Side-chain substitutions in a minibinder against a DUF2249 protein

The target is a DUF2249 domain-containing protein from Bacillales.

Target sequence: MELDNRGLEPPQPMLRTLQALEEAAIGDRIWIHNDRVPMFLIEELQRLGYPYQIERQTDGSAKVAIDKTVII

Starting binder sequence: SLLELKREAAKKKLIEYFEELEKEFRKAAKEFGIAEEKVERFLNWLKDFVEKKLIKISNSPDPERTLRRTQRMVYLTVLEMIEEFEEEARQ

Predicted complex (target, then binder):
């Protein structure tokens, strides 16, 4: 699943991402593309234990891959 | 049922939480001199999100957990927005 959050005003990027993560099945991967590295989202992913990868783009934007972990 | 009572209690807590947070957010935005139309757009999006979560709580098998997660999500979006206000206020 891919979400393009570029150009959206707050709180849309955060809310769209958190909702997608909530709806994702265990084992799914979510890609987001944001205007910049979403620091507070990254902190939340760390707190929840979701693996993620940040790919900074040359234009200053950021792509983040988020893996929906197995949660029992 | 006990589950239905927990669902109603959780919805009331979420409403109260959002109302208190909205008041504090408006106060902070005023202190930083943020345009009122920008504040209203942010709060309208957040309100729509909360309304969807009230529906989710009404059908949740664990309404207290749903409440805590929703409060955390709302809190994170507000923190992010306050940081942006602080950056805009630096002139």
């Amino acid at each position: 699943m891919e979400l393009d959050n570029r150009g959206l005003e707050p709180p849309q990027p955060m809310l769209r991402t958190l909702q997608a993560l909530e709806e994702a099945a265990i084992g799914d991967r979510i890609w987001i593309h944001n205007d910049r590295v979403p620091m507070f989202l990254i902190e939340e992913l760390q707190r929840l234990g979701y693996p993620y990868q940040i790919e900074r783009q040359t234009d200053g934007s950021a792509k983040v891959a988020i893996d929906k972990t197995v949660i029992i | 049922s006990l589950l239905e009572l927990k669902r109603e209690a959780a919805k009331k807590k979420l409403i109260e939480y959002f109302e208190e947070l909205e008041k504090e957010f408006r106060k902070a935005a005023k202190e930083f001199g943020i345009a009122e139309e920008k504040v209203e757009r942010f709060l309208n999006w957040l309100k729509d999100f909360v309304e969807k979560k009230l529906i989710k709580i009404s059908n949740s098998p664990d309404p207290e957990r749903t409440l805590r997660r929703t409060q955390r999500m709302v809190y994170l979006t507000v923190l992010e927005m306050i940081e942006e206000f602080e950056e805009e206020a630096r002139q």

All structures and binding outcomes described here are predicted by computation, and none comes from an experiment.

The first variant carries T77G in binder helix 3, where threonine rests against target P11, M14 and L15. The substitution is predicted to boost binding greatly. Glycine only grazes those residues, but binder W45, R69 and E80 gain contacts with target L15, E22 and P10, respectively, while binder F42 leaves P10. Removing the side chain probably lets the helices settle closer to the target. This variant becomes the incumbent, the design on which further substitutions are made and against which they are judged.

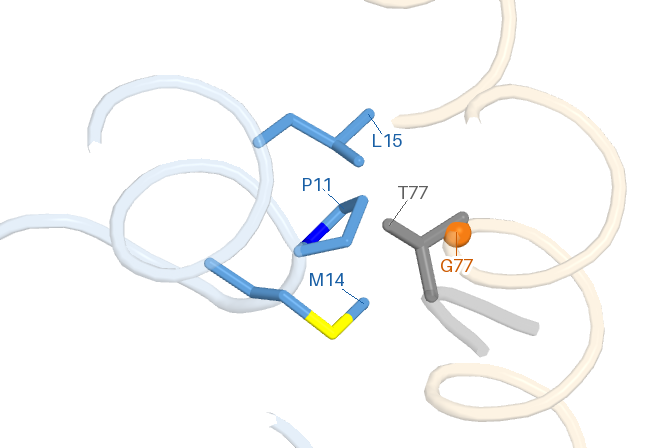
T77G beside target P11, M14 and L15, with the old side chain gray, the new residue orange and target residues blue. Only one of the repeated predictions is pictured each time, with dashes for its possible hydrogen bonds; the text goes by what most predictions agree on, which may be fewer bonds.

Next, F49L in helix 2 is paired with E84Q in helix 3. F49 touches target L15, while E84 touches target P10 and forms a salt bridge with R36. The pair ranks far lower. Leucine scarcely reaches L15, and neutral glutamine keeps P10 but loses the bridge. Either loss could be responsible.

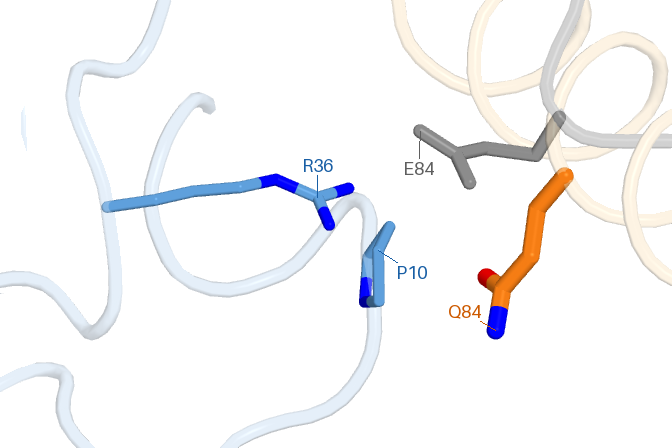
E84Q with target P10 and R36.

R72D reverses the charge of a helix 3 arginine that bridges to target E44 and lies against target R47 despite their like charges. The predicted effect is negative. Aspartate makes no lasting contact, probably because it is short and has the same charge as E44.

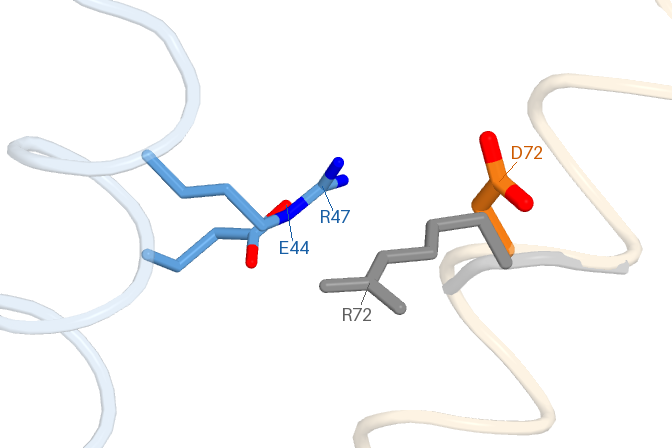
R72D with target E44 and R47.

Another variant combines K53Q and R72K. In helix 2, K53 hydrogen-bonds to target Q19 and pairs with E22; R72 meets target E44 and R47. Together they are predicted to impair binding severely. Glutamine retains only the hydrogen bond, and lysine only the E44 bridge. The E22 pairing, arginine's flat packing surface against R47, or both may matter.

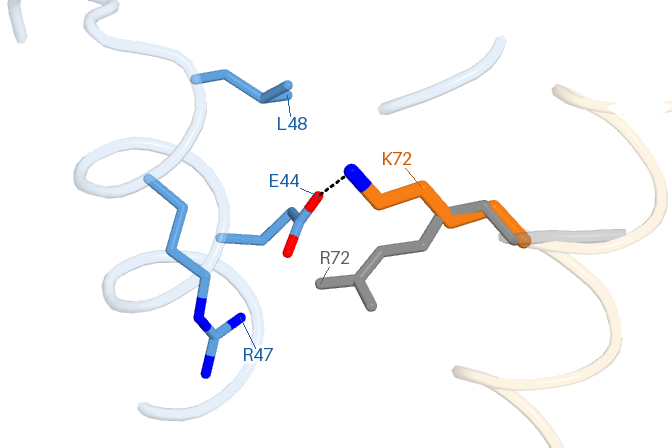
R72K near target E44, R47 and L48.

R72N and M73I alter neighbors in helix 3, the arginine at target E44 and R47 and the methionine on target L18. This variant ranks far lower. It cannot be placed reliably on the target, so there are no trustworthy contacts to explain the result.

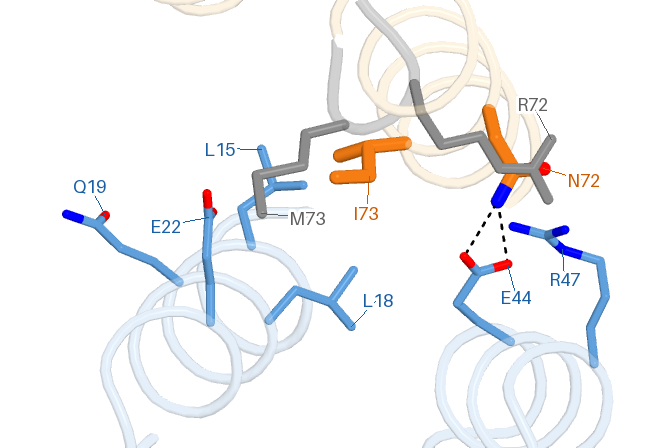
M73I and R72N among target L15, L18, Q19, E22, E44 and R47.

F25V changes a helix 1 residue with no persistent target contact, and the accompanying L79F changes a helix 3 leucine lying on target F40. The combination is predicted to improve binding and becomes the incumbent. V25 stays off the target, while F79 still meets F40. An aromatic ring may cover F40 better, although an indirect contribution from F25V cannot be excluded.

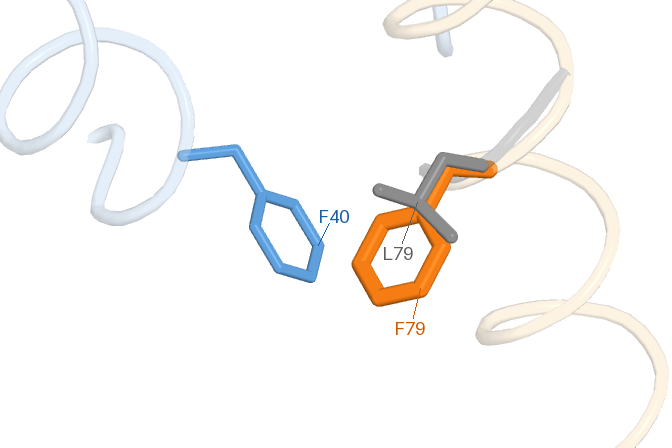
L79F beside target F40.

In helix 2, R41E replaces the salt-bridge partner of target E9, and W45Y replaces a ring spanning target P11, Q12 and L15. The variant ranks lower. Tyrosine keeps the same partners, but E41 loses touch with the target, and binder F42 and E80 slip off P11. Charge reversal beside E9 is a plausible cause, though the smaller ring may contribute.

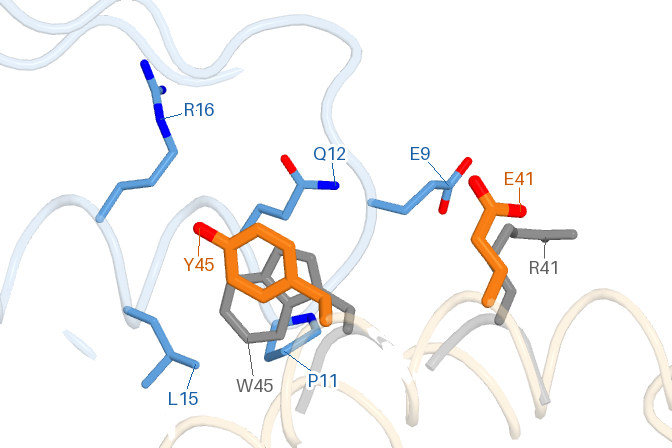
W45Y and R41E with target E9, P11, Q12, L15 and R16.

R72A trims the arginine at target E44 and R47 to a methyl group. This is predicted to diminish binding. Alanine reaches neither partner, suggesting that losing the arginine's contacts is costly even without adding a negative charge.

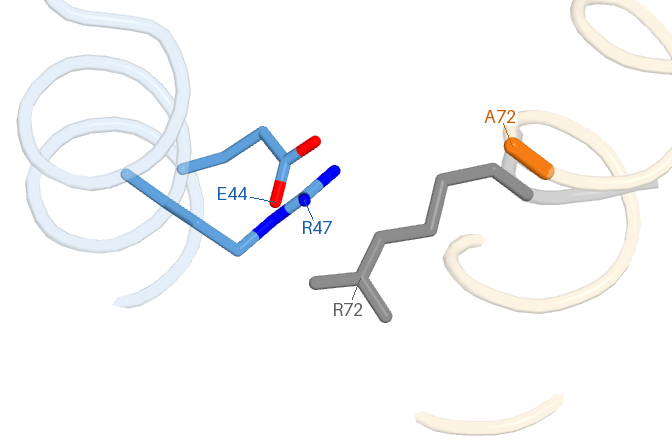
R72A with target E44 and R47.

R41Y exchanges the arginine paired with target E9 for an aromatic residue. The predicted effect is strongly negative. Tyrosine lies against E9 without a salt bridge, and binder F42 and E80 again leave target P11, although binder W45 gains contacts. The ring offers no complementary charge, and its bulk may also disturb nearby packing.

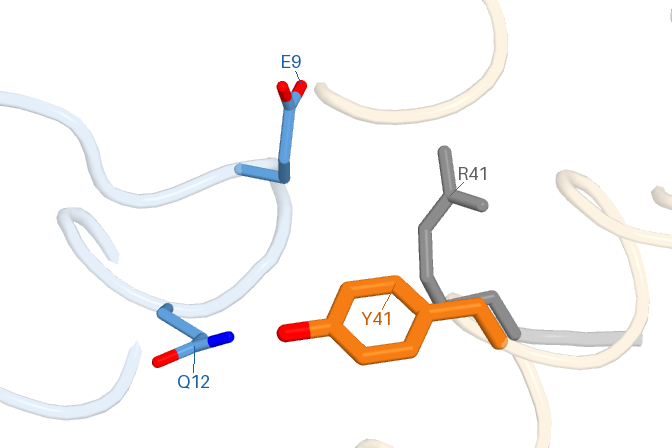
R41Y beside target E9 and Q12.

R41F comes with R69A, replacing the partner of target E9 and a helix 3 arginine that here touches target I72. The result ranks far lower than the incumbent. F41 rests on E9, and A69 merely brushes target E22. The resemblance to R41Y suggests that a ring suits position 41 poorly, but the share due to R69A is unknown.

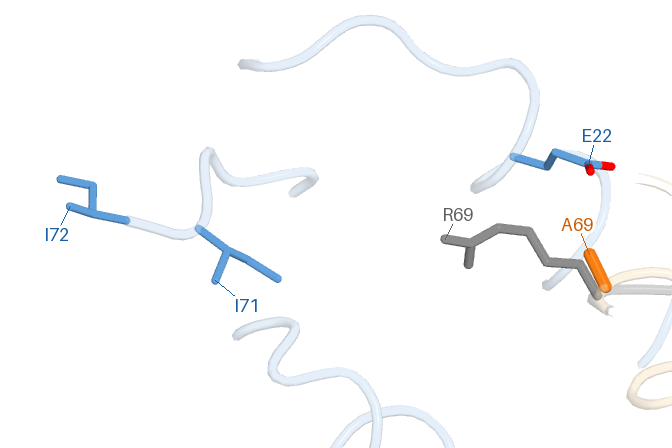
R69A near target E22, I71 and I72.

F42W in helix 2 is combined with E84A. F42 contacts target P11, while E84 touches target P10 and bridges to R36. The predicted effect is positive, and both substitutions join the incumbent. Tryptophan covers target E9 and P10 and hydrogen-bonds to E9, as phenylalanine's side chain cannot. Binder W45, L46 and M73 also gain contacts with target R16, P11 and Q19, respectively. These gains may outweigh the bridge that alanine gives up, though neither substitution is tested alone.

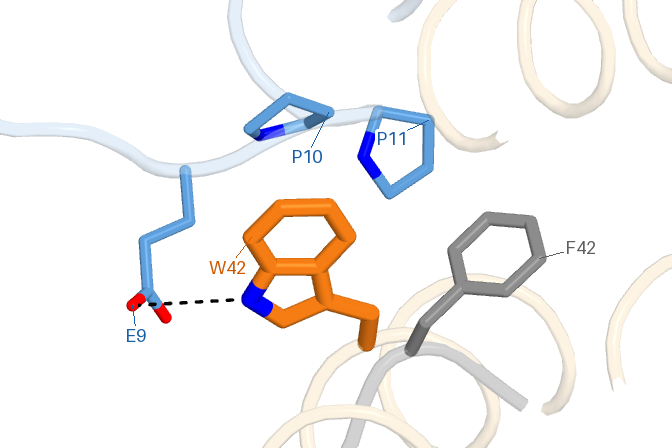
F42W with target E9, P10 and P11.

R69M and G77R both fall in helix 3, where R69 now has no stable target partner and G77 skims target P11, M14 and L15. They are predicted to diminish binding sharply. No dependable bound arrangement emerges. Arginine probably cannot fit where even threonine is disfavored, but there are no contacts to confirm this.

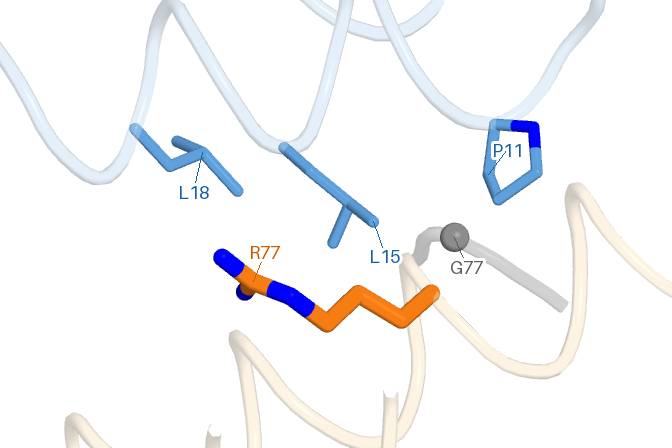
G77R beside target P11, L15 and L18.

R72P and E80Q replace the arginine at target E44 and R47 and a helix 3 glutamate lying on target P10 and M14. This pair ranks lower. Proline loses the arginine's contacts and may strain the helix, while glutamine keeps only P10. The earlier substitutions at position 72 make proline the likelier cause.

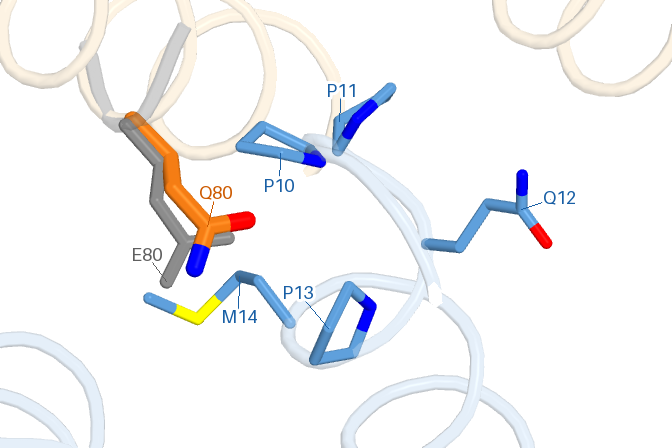
E80Q with target P10, P11, Q12, P13 and M14.

E80Q, at the same site on target P10 and M14, is also paired with K56E, which replaces a helix 2 lysine bridging to target E22. Predicted binding is essentially unchanged, and the incumbent stays. E56 now sits near the like-charged E22, while Q80 keeps P10 and hydrogen-bonds to the backbone of M14. Both changes may be mild, or they may offset each other.

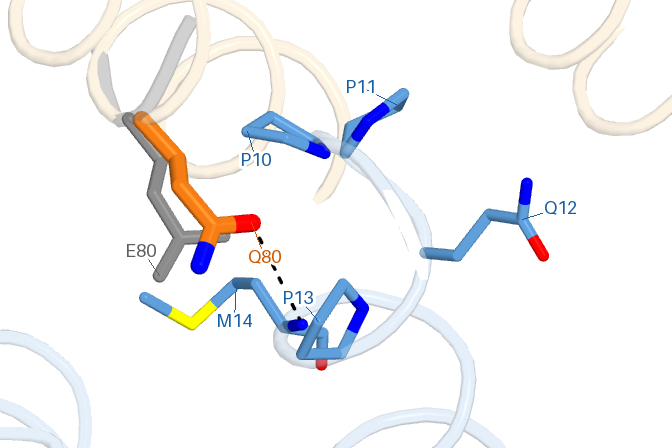
E80Q alongside the target stretch from P10 to M14.

R72W and G77V put hydrophobic side chains in place of the arginine at target E44 and R47 and the glycine over target P11, M14 and L15. The predicted effect is strongly negative. W72 trades the salt bridge for packing against target L18, L48 and I72. V77 presses on P11 and L15, while binder W45 leaves L15 and R16 and binder W42 loses its hydrogen bond to target E9. Valine may wedge the surfaces apart, compounding the loss of arginine.

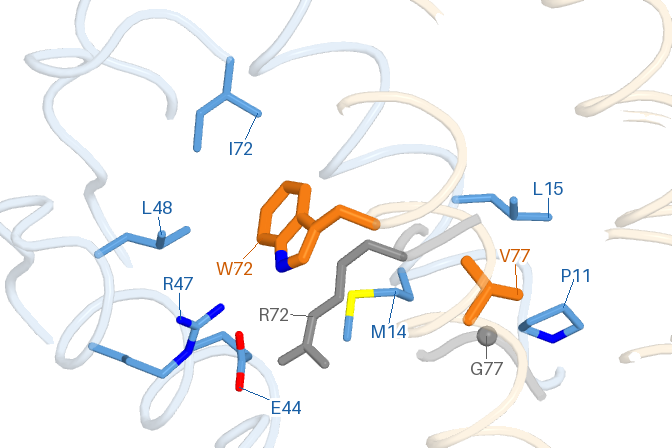
R72W and G77V among target P11, M14, L15, E44, R47, L48 and I72.

M73E and E87N change helix 3 at the methionine on target L18 and Q19 and the glutamate paired with target R36. The variant ranks far lower. E73 still touches L18 but brings negative charge close to target E22, and N87 hardly reaches R36. An acid on a hydrophobic patch, charge repulsion and the missing bridge could all contribute.

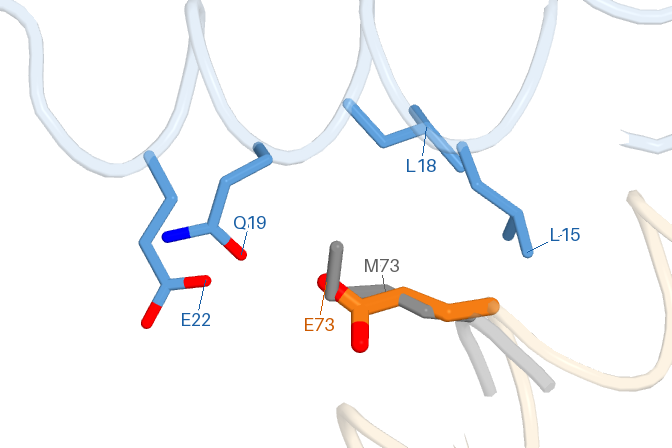
M73E with target L15, L18, Q19 and E22.

The best design overall carries F25V, F42W, T77G, L79F and E84A. It ranks far higher than the starting binder, and its interface is modelled with confidence.

Final binder sequence: SLLELKREAAKKKLIEYFEELEKEVRKAAKEFGIAEEKVERWLNWLKDFVEKKLIKISNSPDPERTLRRTQRMVYLGVFEMIEAFEEEARQ

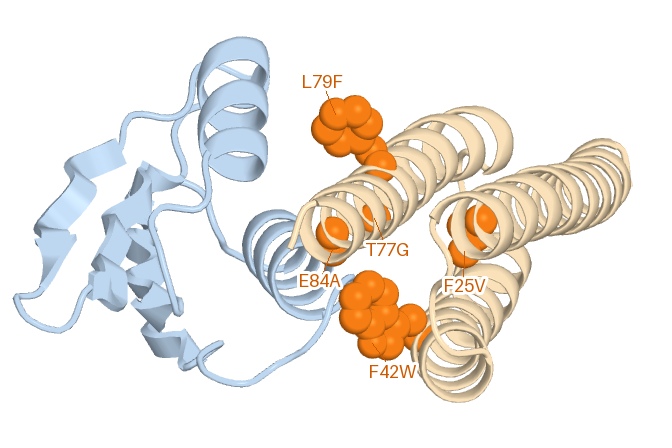
The final complex, with the target pale blue, the binder pale orange and side chains that differ from the start as orange spheres.

The predictions favor a binder whose helices 2 and 3 fit closely around target P10, P11, M14 and L15. The clearest preference is for glycine at binder position 77, as every design with a side chain there ranks far below its glycine counterpart. Around it, the favored design uses large, mostly nonpolar residues: W42, W45, L46, F49, M73, L76 and M81, with F79 against target F40. Support for W42 and F79 comes only from paired substitutions.

Around this patch, the predictions favor complementary charge: arginine at binder position 41 for target E9, arginine at 72 for target E44 and R47, and probably lysine at 53 for target E22. Binder E87 supplies a partner for target R36, whereas binder E84 appears dispensable and K56 may be. The changes to avoid are bulk at 77, aromatic rings at 41 and replacement of R72, along with, less certainly, an acid at 41 or 73 and smaller side chains at 45 or 49.